The target was a DUF4939 domain-containing protein from Austropuccinia psidii MF-1, possibly just one domain of it: MGQLAQAVSSRDNSRAPECKNPSMKAPDSFDGTQAHKLRGFIQSCQLIFYNNPETFFSDRKKVLYSTSFLTGRSEKWIEPYLSNISNEDLSYPLNNWKLFETQSFTLFVNPNEVRKAG

The starting binder was an antibody Fv: VH: EVQLVESGGGLVQPGGSLRLSCAASGFTLNDDEIHWVRQAPGKGLEWVARIDLENGSTRYADSVKGRFTISADTSKNTAYLQMNSLRAEDTAVYYCSRKLGPVFGGLGVWGQGTLVTVSS VL: DIQMTQSPSSLSASVGDRVTITCRASQDFVGLVAWYQQKPGKAPKLLIYSSRRLQSGVPSRFSGSRSGTDFTLTISSLQPEDFATYYCQQGLEPPSTFGQGTKVEIK

Structure prediction before any mutation:
Amino acid sequence: MGQLAQAVSSRDNSRAPECKNPSMKAPDSFDGTQAHKLRGFIQSCQLIFYNNPETFFSDRKKVLYSTSFLTGRSEKWIEPYLSNISNEDLSYPLNNWKLFETQSFTLFVNPNEVRKAG
Amino acid sequence: EVQLVESGGGLVQPGGSLRLSCAASGFTLNDDEIHWVRQAPGKGLEWVARIDLENGSTRYADSVKGRFTISADTSKNTAYLQMNSLRAEDTAVYYCSRKLGPVFGGLGVWGQGTLVTVSS
Amino acid sequence: DIQMTQSPSSLSASVGDRVTITCRASQDFVGLVAWYQQKPGKAPKLLIYSSRRLQSGVPSRFSGSRSGTDFTLTISSLQPEDFATYYCQQGLEPPSTFGQGTKVEIK
């Protein structure tokens, strides 16, 4: 079969693409001011990841994509993490989807965390 | 200090072949994406091909599939575009470029371009 | 396949003007775009990546935004060095495609 060598250099010369995702809408922006919109935002992102697995093969890709749609208050939350984007620790929110998701719900749906002494 | 320098352009007859080189300096070609983008005289930019050096994956524009091959030689810190079965419509300045920034970044480093002219 | 249509194809403006260039995707897609500036005889220069992120070293008068399938590059107060041709590019879905360009000229 030698397709591994051919796939490295000539993959796009092969037959029609084996996977076609239908056209999908990107997520609406989330500005952090309307708590009821957060679940919809997260679900929209997750649907996109599910339908585009070749692009979203790591939590880091998932999180960084989602931050492109954060505005307003949610952008201010994520800005300090983006300023240290080279951090690859799995406990860092940019590299861990579950942590990113959990922190967003804590901050924008559970107000006690938003009011922390922090 | 990061640079890309293209070479290998020139005049060639239709049906002929050329190999373009893209020499990198100031960084190592290990896990970057290298892209080729061309611009016909007086026209806009056209994406041609890319190689993802992390996993070796290649992609091509439909207009060049089956005729062009992108590759890299990390020991020479150089990427290549092999162009076969050249046509008049392949006449353009060919740029190599490096994707910069985090995931979903843009083409942030560009060479000066090398002119390929396909005519009899 | 995703085509990017830029508008306008050209415009004339004066120093100090607010300039807006739009790039529209041919269908809904989940991708992000980059914006480039190109001056005659020069390679393109990256301005904006991930639709809204300003590239290092690019003046803050440049900004990018997205609304649905419409992507916008804005120059808040045009400067003499900003007369150039601008391109958008999508790259999440293969193949990558550029818009056809917008030439910004001196009025």

The site spanned helical residues, including Lys61, Leu64, Tyr65 and Glu75, and loops around Met24 and Thr55. Initially, heavy-chain CDR-H3 lay against Leu64 and Tyr65, light-chain CDR-L1 met Met24, and two light-chain CDR-L2 arginines paired with Glu75. Numbering is sequential along each chain, and residues without a chain label are the target's. All structures and outcomes were computed, with each effect judged from a predicted interface rather than measured.

Round 1 changed heavy-chain lysine 99 to histidine and light-chain valine 30 to serine, and outperformed the start in silico, becoming the reference, the design on which further changes were made. The serine kept valine's contacts with Met24, Ile48 and Tyr65 and took over a backbone hydrogen bond to Met24 from light-chain Phe29. Light-chain Gln27 and Glu93 gained hydrogen bonds to target Ser23. CDR-L1 may have seated better, though the histidine, which like the lysine lacked stable contact, could have helped indirectly.

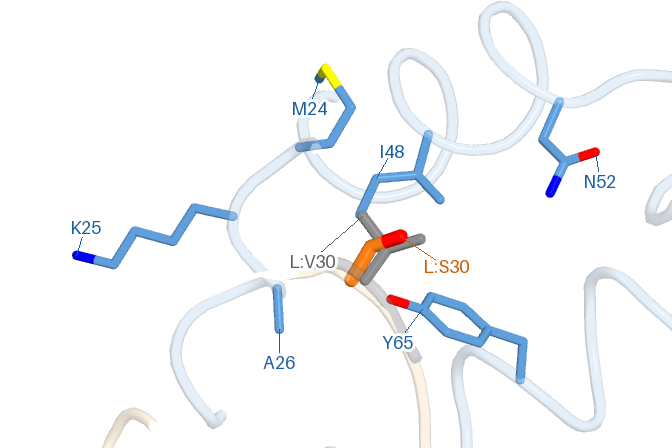
Light-chain valine 30 (gray) to serine (orange), with target residues including Met24 and Tyr65 in blue. Dashes in these pictures mark polar contacts in a single prediction; some don't hold up in repeat predictions, and the text doesn't count them.

Round 2, light-chain arginine 53 to histidine and glutamate 93 to tyrosine, underperformed in silico. Histidine lost the Glu75 salt bridge and the hydrogen bond to the Thr67 backbone. Tyrosine traded a Ser23 hydrogen bond for packing against Cys19, Pro22 and Asn52, apparently too little compensation.

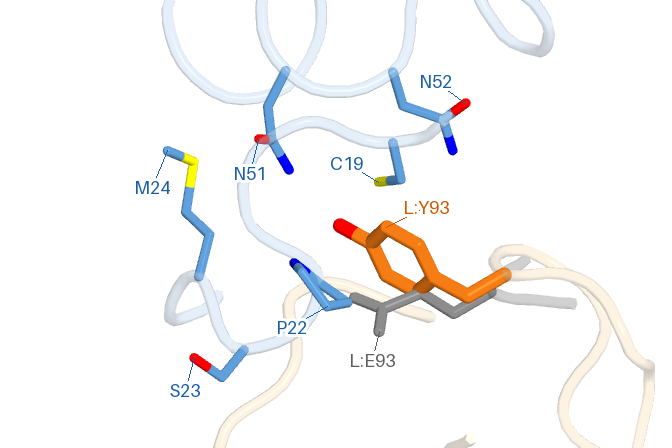
Light-chain glutamate 93 to tyrosine, with target Pro22 and Ser23.

In round 3, heavy-chain arginine 50 to lysine with light-chain arginine 53 to histidine underperformed greatly in silico. Histidine hydrogen-bonded to Thr67, but the salt bridges to Glu54 and Glu75 vanished and the binder shifted. Lysine's charge alone did not preserve the Glu54 pairing.

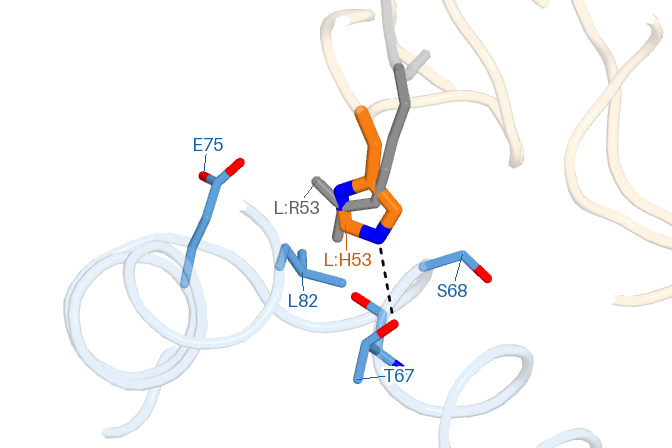
Light-chain arginine 53 to histidine, with target Thr67 and Glu75.

Light-chain aspartate 28 to glutamate and leucine 92 to aspartate, in round 4, also underperformed badly in silico. The first position remained peripheral. The second lost its packing against Thr55, Phe56 and Tyr65, a largely aromatic patch that probably disfavored a short, charged side chain.

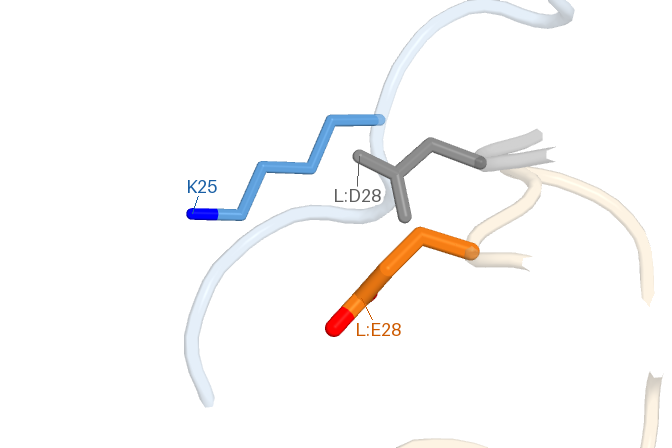
Light-chain aspartate 28 to glutamate, with target Lys25.

Round 5 combined heavy-chain glutamate 33 to threonine and aspartate 52 to phenylalanine with light-chain serine 30 to alanine and arginine 53 to glycine. In silico, it underperformed by a wide margin. Alanine preserved serine's contacts, and phenylalanine added packing around Phe57. However, threonine gave up a salt bridge to Lys61 and glycine one to Glu75, plausibly the greater costs.

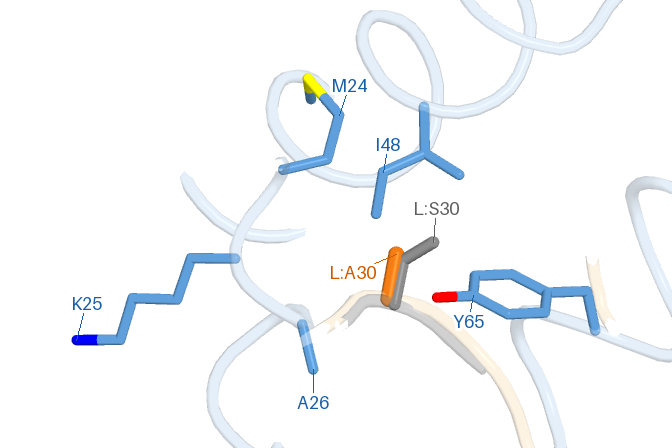
Light-chain serine 30 to alanine, with target Met24 and Ile48.

With light-chain leucine 32 to alanine and leucine 92 to methionine, round 6 underperformed in silico. Alanine no longer reached Ser68 or Phe69, while methionine kept Phe56 and Tyr65 but lost Thr55. Thinner packing was the likely cause.

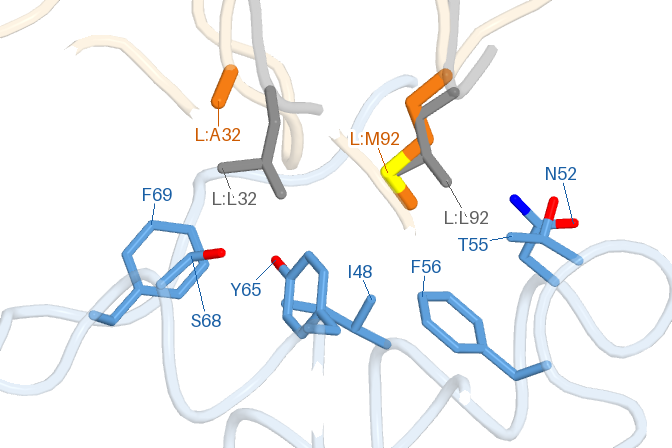
Light-chain leucine 92 to methionine and leucine 32 to alanine, with target Phe56, Tyr65 and Phe69.

Round 7 changed heavy-chain threonine 58 to glycine, glycine 101 to leucine and proline 102 to valine, plus light-chain glutamate 93 to leucine. It outperformed the reference in silico and replaced it. The heavy-chain leucine reached Arg60, Lys61 and Leu64, where glycine had held nothing, and the light-chain leucine left Ser23 for Asn52, Thr55 and Phe56. Valine retained the Ile85 contact, and the new glycine only grazed Glu54. Extra nonpolar burial probably helped, but the binder also moved, and no change was tested alone.

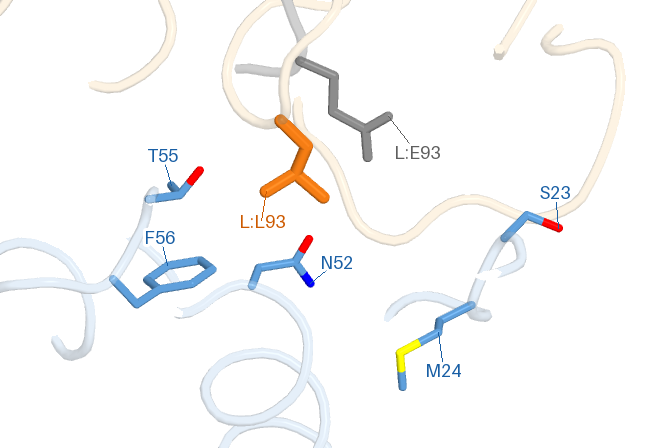
Light-chain glutamate 93 to leucine, with target Asn52, Thr55 and Phe56.

Heavy-chain aspartate 52 to glutamate and glycine 58 to tyrosine joined light-chain leucine 32 to tyrosine and serine 50 to aspartate in round 8, which underperformed sharply in silico. The binder could not be placed reliably, leaving its contacts unknown. The replaced residues had supplied a Lys61 salt bridge, packing against Tyr65 and Phe69, and a Ser68 hydrogen bond.

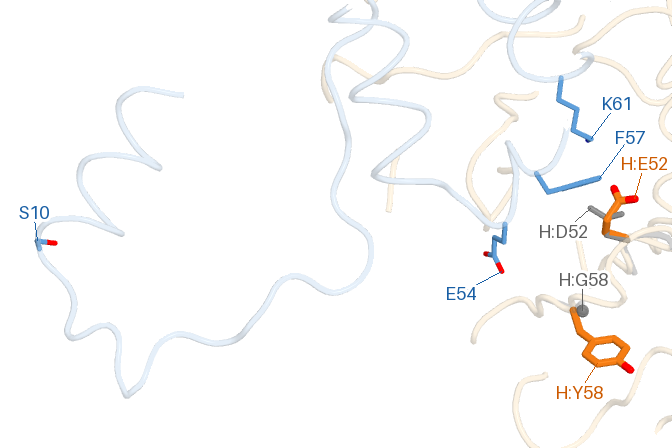
Heavy-chain glycine 58 to tyrosine and aspartate 52 to glutamate, with target Glu54 and Lys61.

Round 9 took heavy-chain arginine 50 to glutamine, glycine 56 to serine and phenylalanine 104 to leucine, with light-chain leucine 92 to phenylalanine, and underperformed in silico. Neutral glutamine lost the Glu54 salt bridge, and serine made no lasting contact. The smaller CDR-H3 leucine kept Leu64 but lost Lys61 and Tyr65. These losses seemingly outweighed the light-chain phenylalanine's added contact with target Phe56.

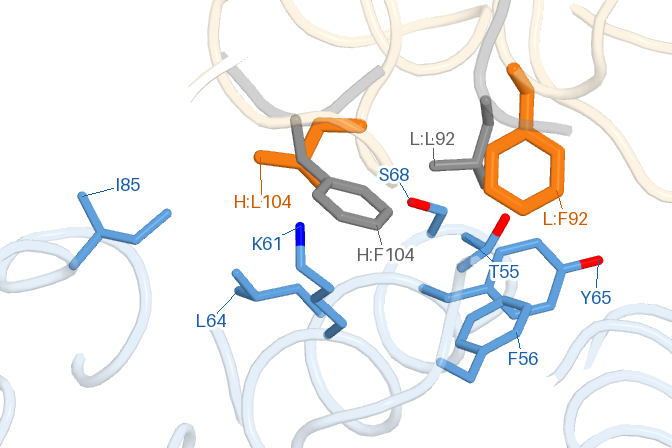
Light-chain leucine 92 to phenylalanine and heavy-chain phenylalanine 104 to leucine, with target Phe56, Leu64 and Tyr65.

For round 10, the changes were heavy-chain glutamate 33 to tyrosine, glutamate 54 to asparagine and arginine 59 to histidine, plus light-chain arginine 53 to lysine. The design underperformed heavily in silico. Tyrosine only packed against Lys61, histidine replaced salt bridges to target Glu18 and Glu54 with a hydrogen bond to the latter, and asparagine stayed against Phe57. Lysine held Glu75 but lost the Thr67 backbone. The binder shifted, and reduced charge pairing probably contributed to the decline.

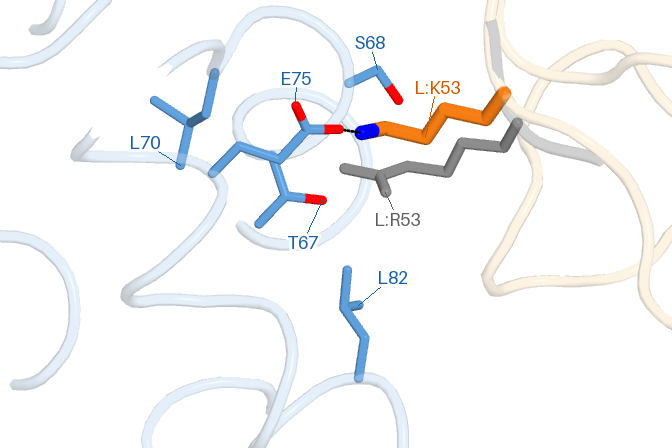
Light-chain arginine 53 to lysine, with target Thr67 and Glu75.

Round 11 brought heavy-chain threonine 28 to arginine, glutamate 33 to aspartate and valine 102 to isoleucine, with light-chain leucine 32 to tyrosine, and underperformed severely in silico. No dependable arrangement emerged to show what became of the Lys61, Ile85 and Phe69 contacts. Round 8 shared this tyrosine, suggesting crowding near Tyr65 and Phe69 without proving it.

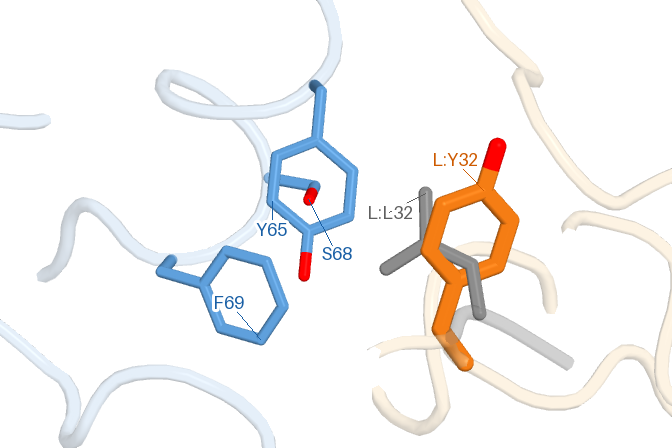
Light-chain leucine 32 to tyrosine, with target Tyr65 and Phe69.

In round 12, heavy-chain glycine 58 to threonine, leucine 101 to phenylalanine and phenylalanine 104 to proline, plus light-chain leucine 92 to aspartate, greatly underperformed in silico. The modelled complex was too uncertain to interpret. Proline may have distorted CDR-H3, which had covered Lys61 and Leu64, and aspartate again put charge where leucine had met Tyr65.

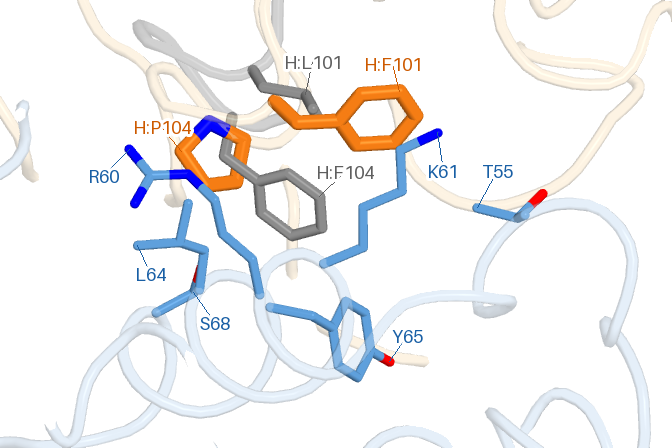
Heavy-chain leucine 101 to phenylalanine and phenylalanine 104 to proline, with target Lys61 and Leu64.

Round 13 paired heavy-chain glutamate 33 to aspartate with light-chain serine 30 to glutamine, arginine 53 to glycine and leucine 93 to arginine. It too underperformed badly in silico, with no trustworthy placement. Glycine necessarily removed the side chain that had bridged to Glu75, but the fate of the Lys61, Met24 and Phe56 contacts was unknown.

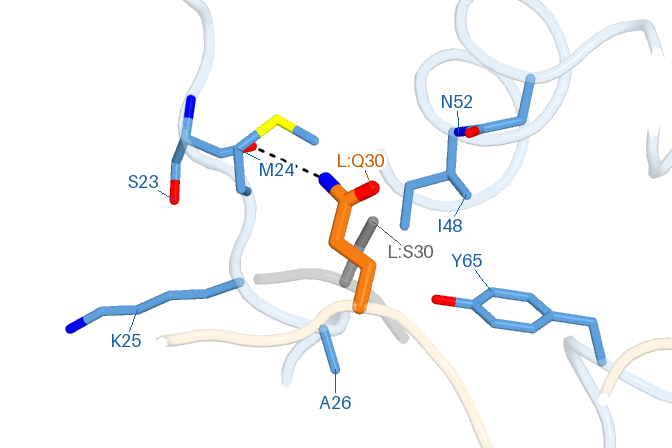
Light-chain serine 30 to glutamine, with target Met24 and Ile48.

Heavy-chain arginine 50 to asparagine, glycine 58 to phenylalanine and leucine 101 to methionine, with light-chain serine 50 to tryptophan, underperformed in silico in round 14. Phenylalanine reached Val8, methionine moved from the Leu64 patch to Ile85 and Ser86, and tryptophan exchanged the Ser68 hydrogen bond for broader packing. Asparagine lost the Glu54 salt bridge, and the light-chain arginines lost bonds to the target backbone at Thr67 and Ser68. Added bulk appeared a poor substitute for these polar contacts.

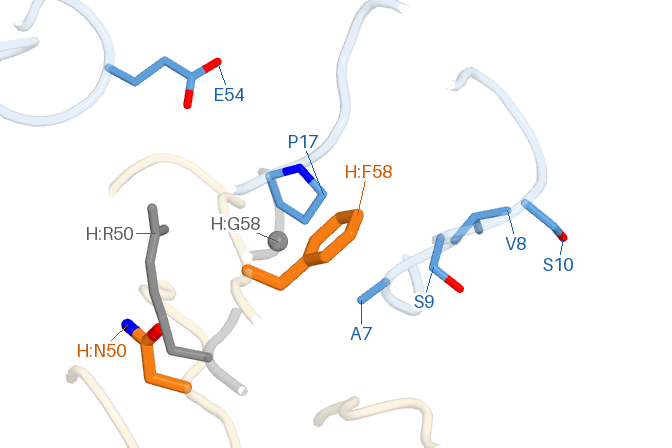
Heavy-chain glycine 58 to phenylalanine and arginine 50 to asparagine, with target Val8 and Glu54.

Round 15, heavy-chain valine 103 to arginine and light-chain arginine 52 to histidine, underperformed in silico. Neither heavy-chain residue engaged the target consistently. Histidine reduced the Glu75 salt bridge to a hydrogen bond and lost the backbones of Ser68 and Leu70, and the binder repositioned. Its shorter, mostly neutral side chain probably could not replace arginine's several hydrogen-bond donors.

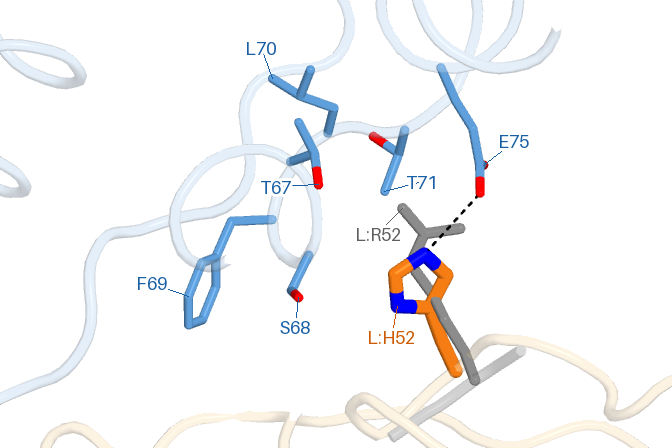
Light-chain arginine 52 to histidine, with target Ser68, Leu70 and Glu75.

After heavy-chain isoleucine 51 to glutamine and light-chain serine 50 to asparagine, round 16 underperformed steeply in silico. Asparagine kept the Ser68 hydrogen bond, and the heavy-chain position had no stable contact before or after, so their own contacts did not explain the result. The binder shifted, and heavy-chain Arg50 and Ser57 lost their bonds to target Glu54, perhaps because the isoleucine had supported CDR-H2 from within.

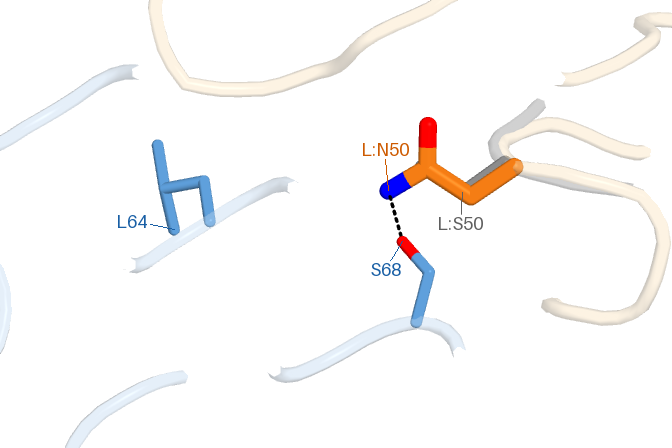
Light-chain serine 50 to asparagine, with target Leu64 and Ser68.

The best design carried the changes of rounds 1 and 7 and far outperformed the start in silico, with a moderately confident predicted interface: VH: EVQLVESGGGLVQPGGSLRLSCAASGFTLNDDEIHWVRQAPGKGLEWVARIDLENGSGRYADSVKGRFTISADTSKNTAYLQMNSLRAEDTAVYYCSRHLLVVFGGLGVWGQGTLVTVSS VL: DIQMTQSPSSLSASVGDRVTITCRASQDFSGLVAWYQQKPGKAPKLLIYSSRRLQSGVPSRFSGSRSGTDFTLTISSLQPEDFATYYCQQGLLPPSTFGQGTKVEIK

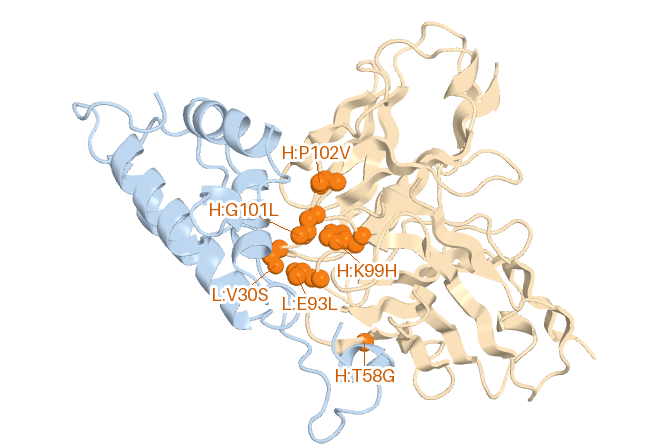
The whole final complex, with the target pale blue, the binder pale orange and side chains differing from the start as orange spheres.

The predictions favored nonpolar packing bordered by charge pairs, although grouped changes left each position's share uncertain. Heavy-chain Leu101 and Phe104 covered the target helix around Leu64, and light-chain Leu32, Leu92 and Leu93 covered target Phe56, Tyr65 and Phe69. Small light-chain Ser30 suited backbone pairing with target Met24.

Among polar contacts, the predictions preferred light-chain Arg52 and Arg53 facing target Glu75 and nearby backbone, heavy-chain Arg50 and Arg59 facing target Glu54, and acidic heavy-chain Glu33 and Asp52 facing target Lys61. They disfavored designs that shortened or neutralized those arginines, put aspartate at light-chain position 92, replaced light-chain Leu32 with alanine or tyrosine, enlarged light-chain Ser50, or removed the ring of heavy-chain Phe104.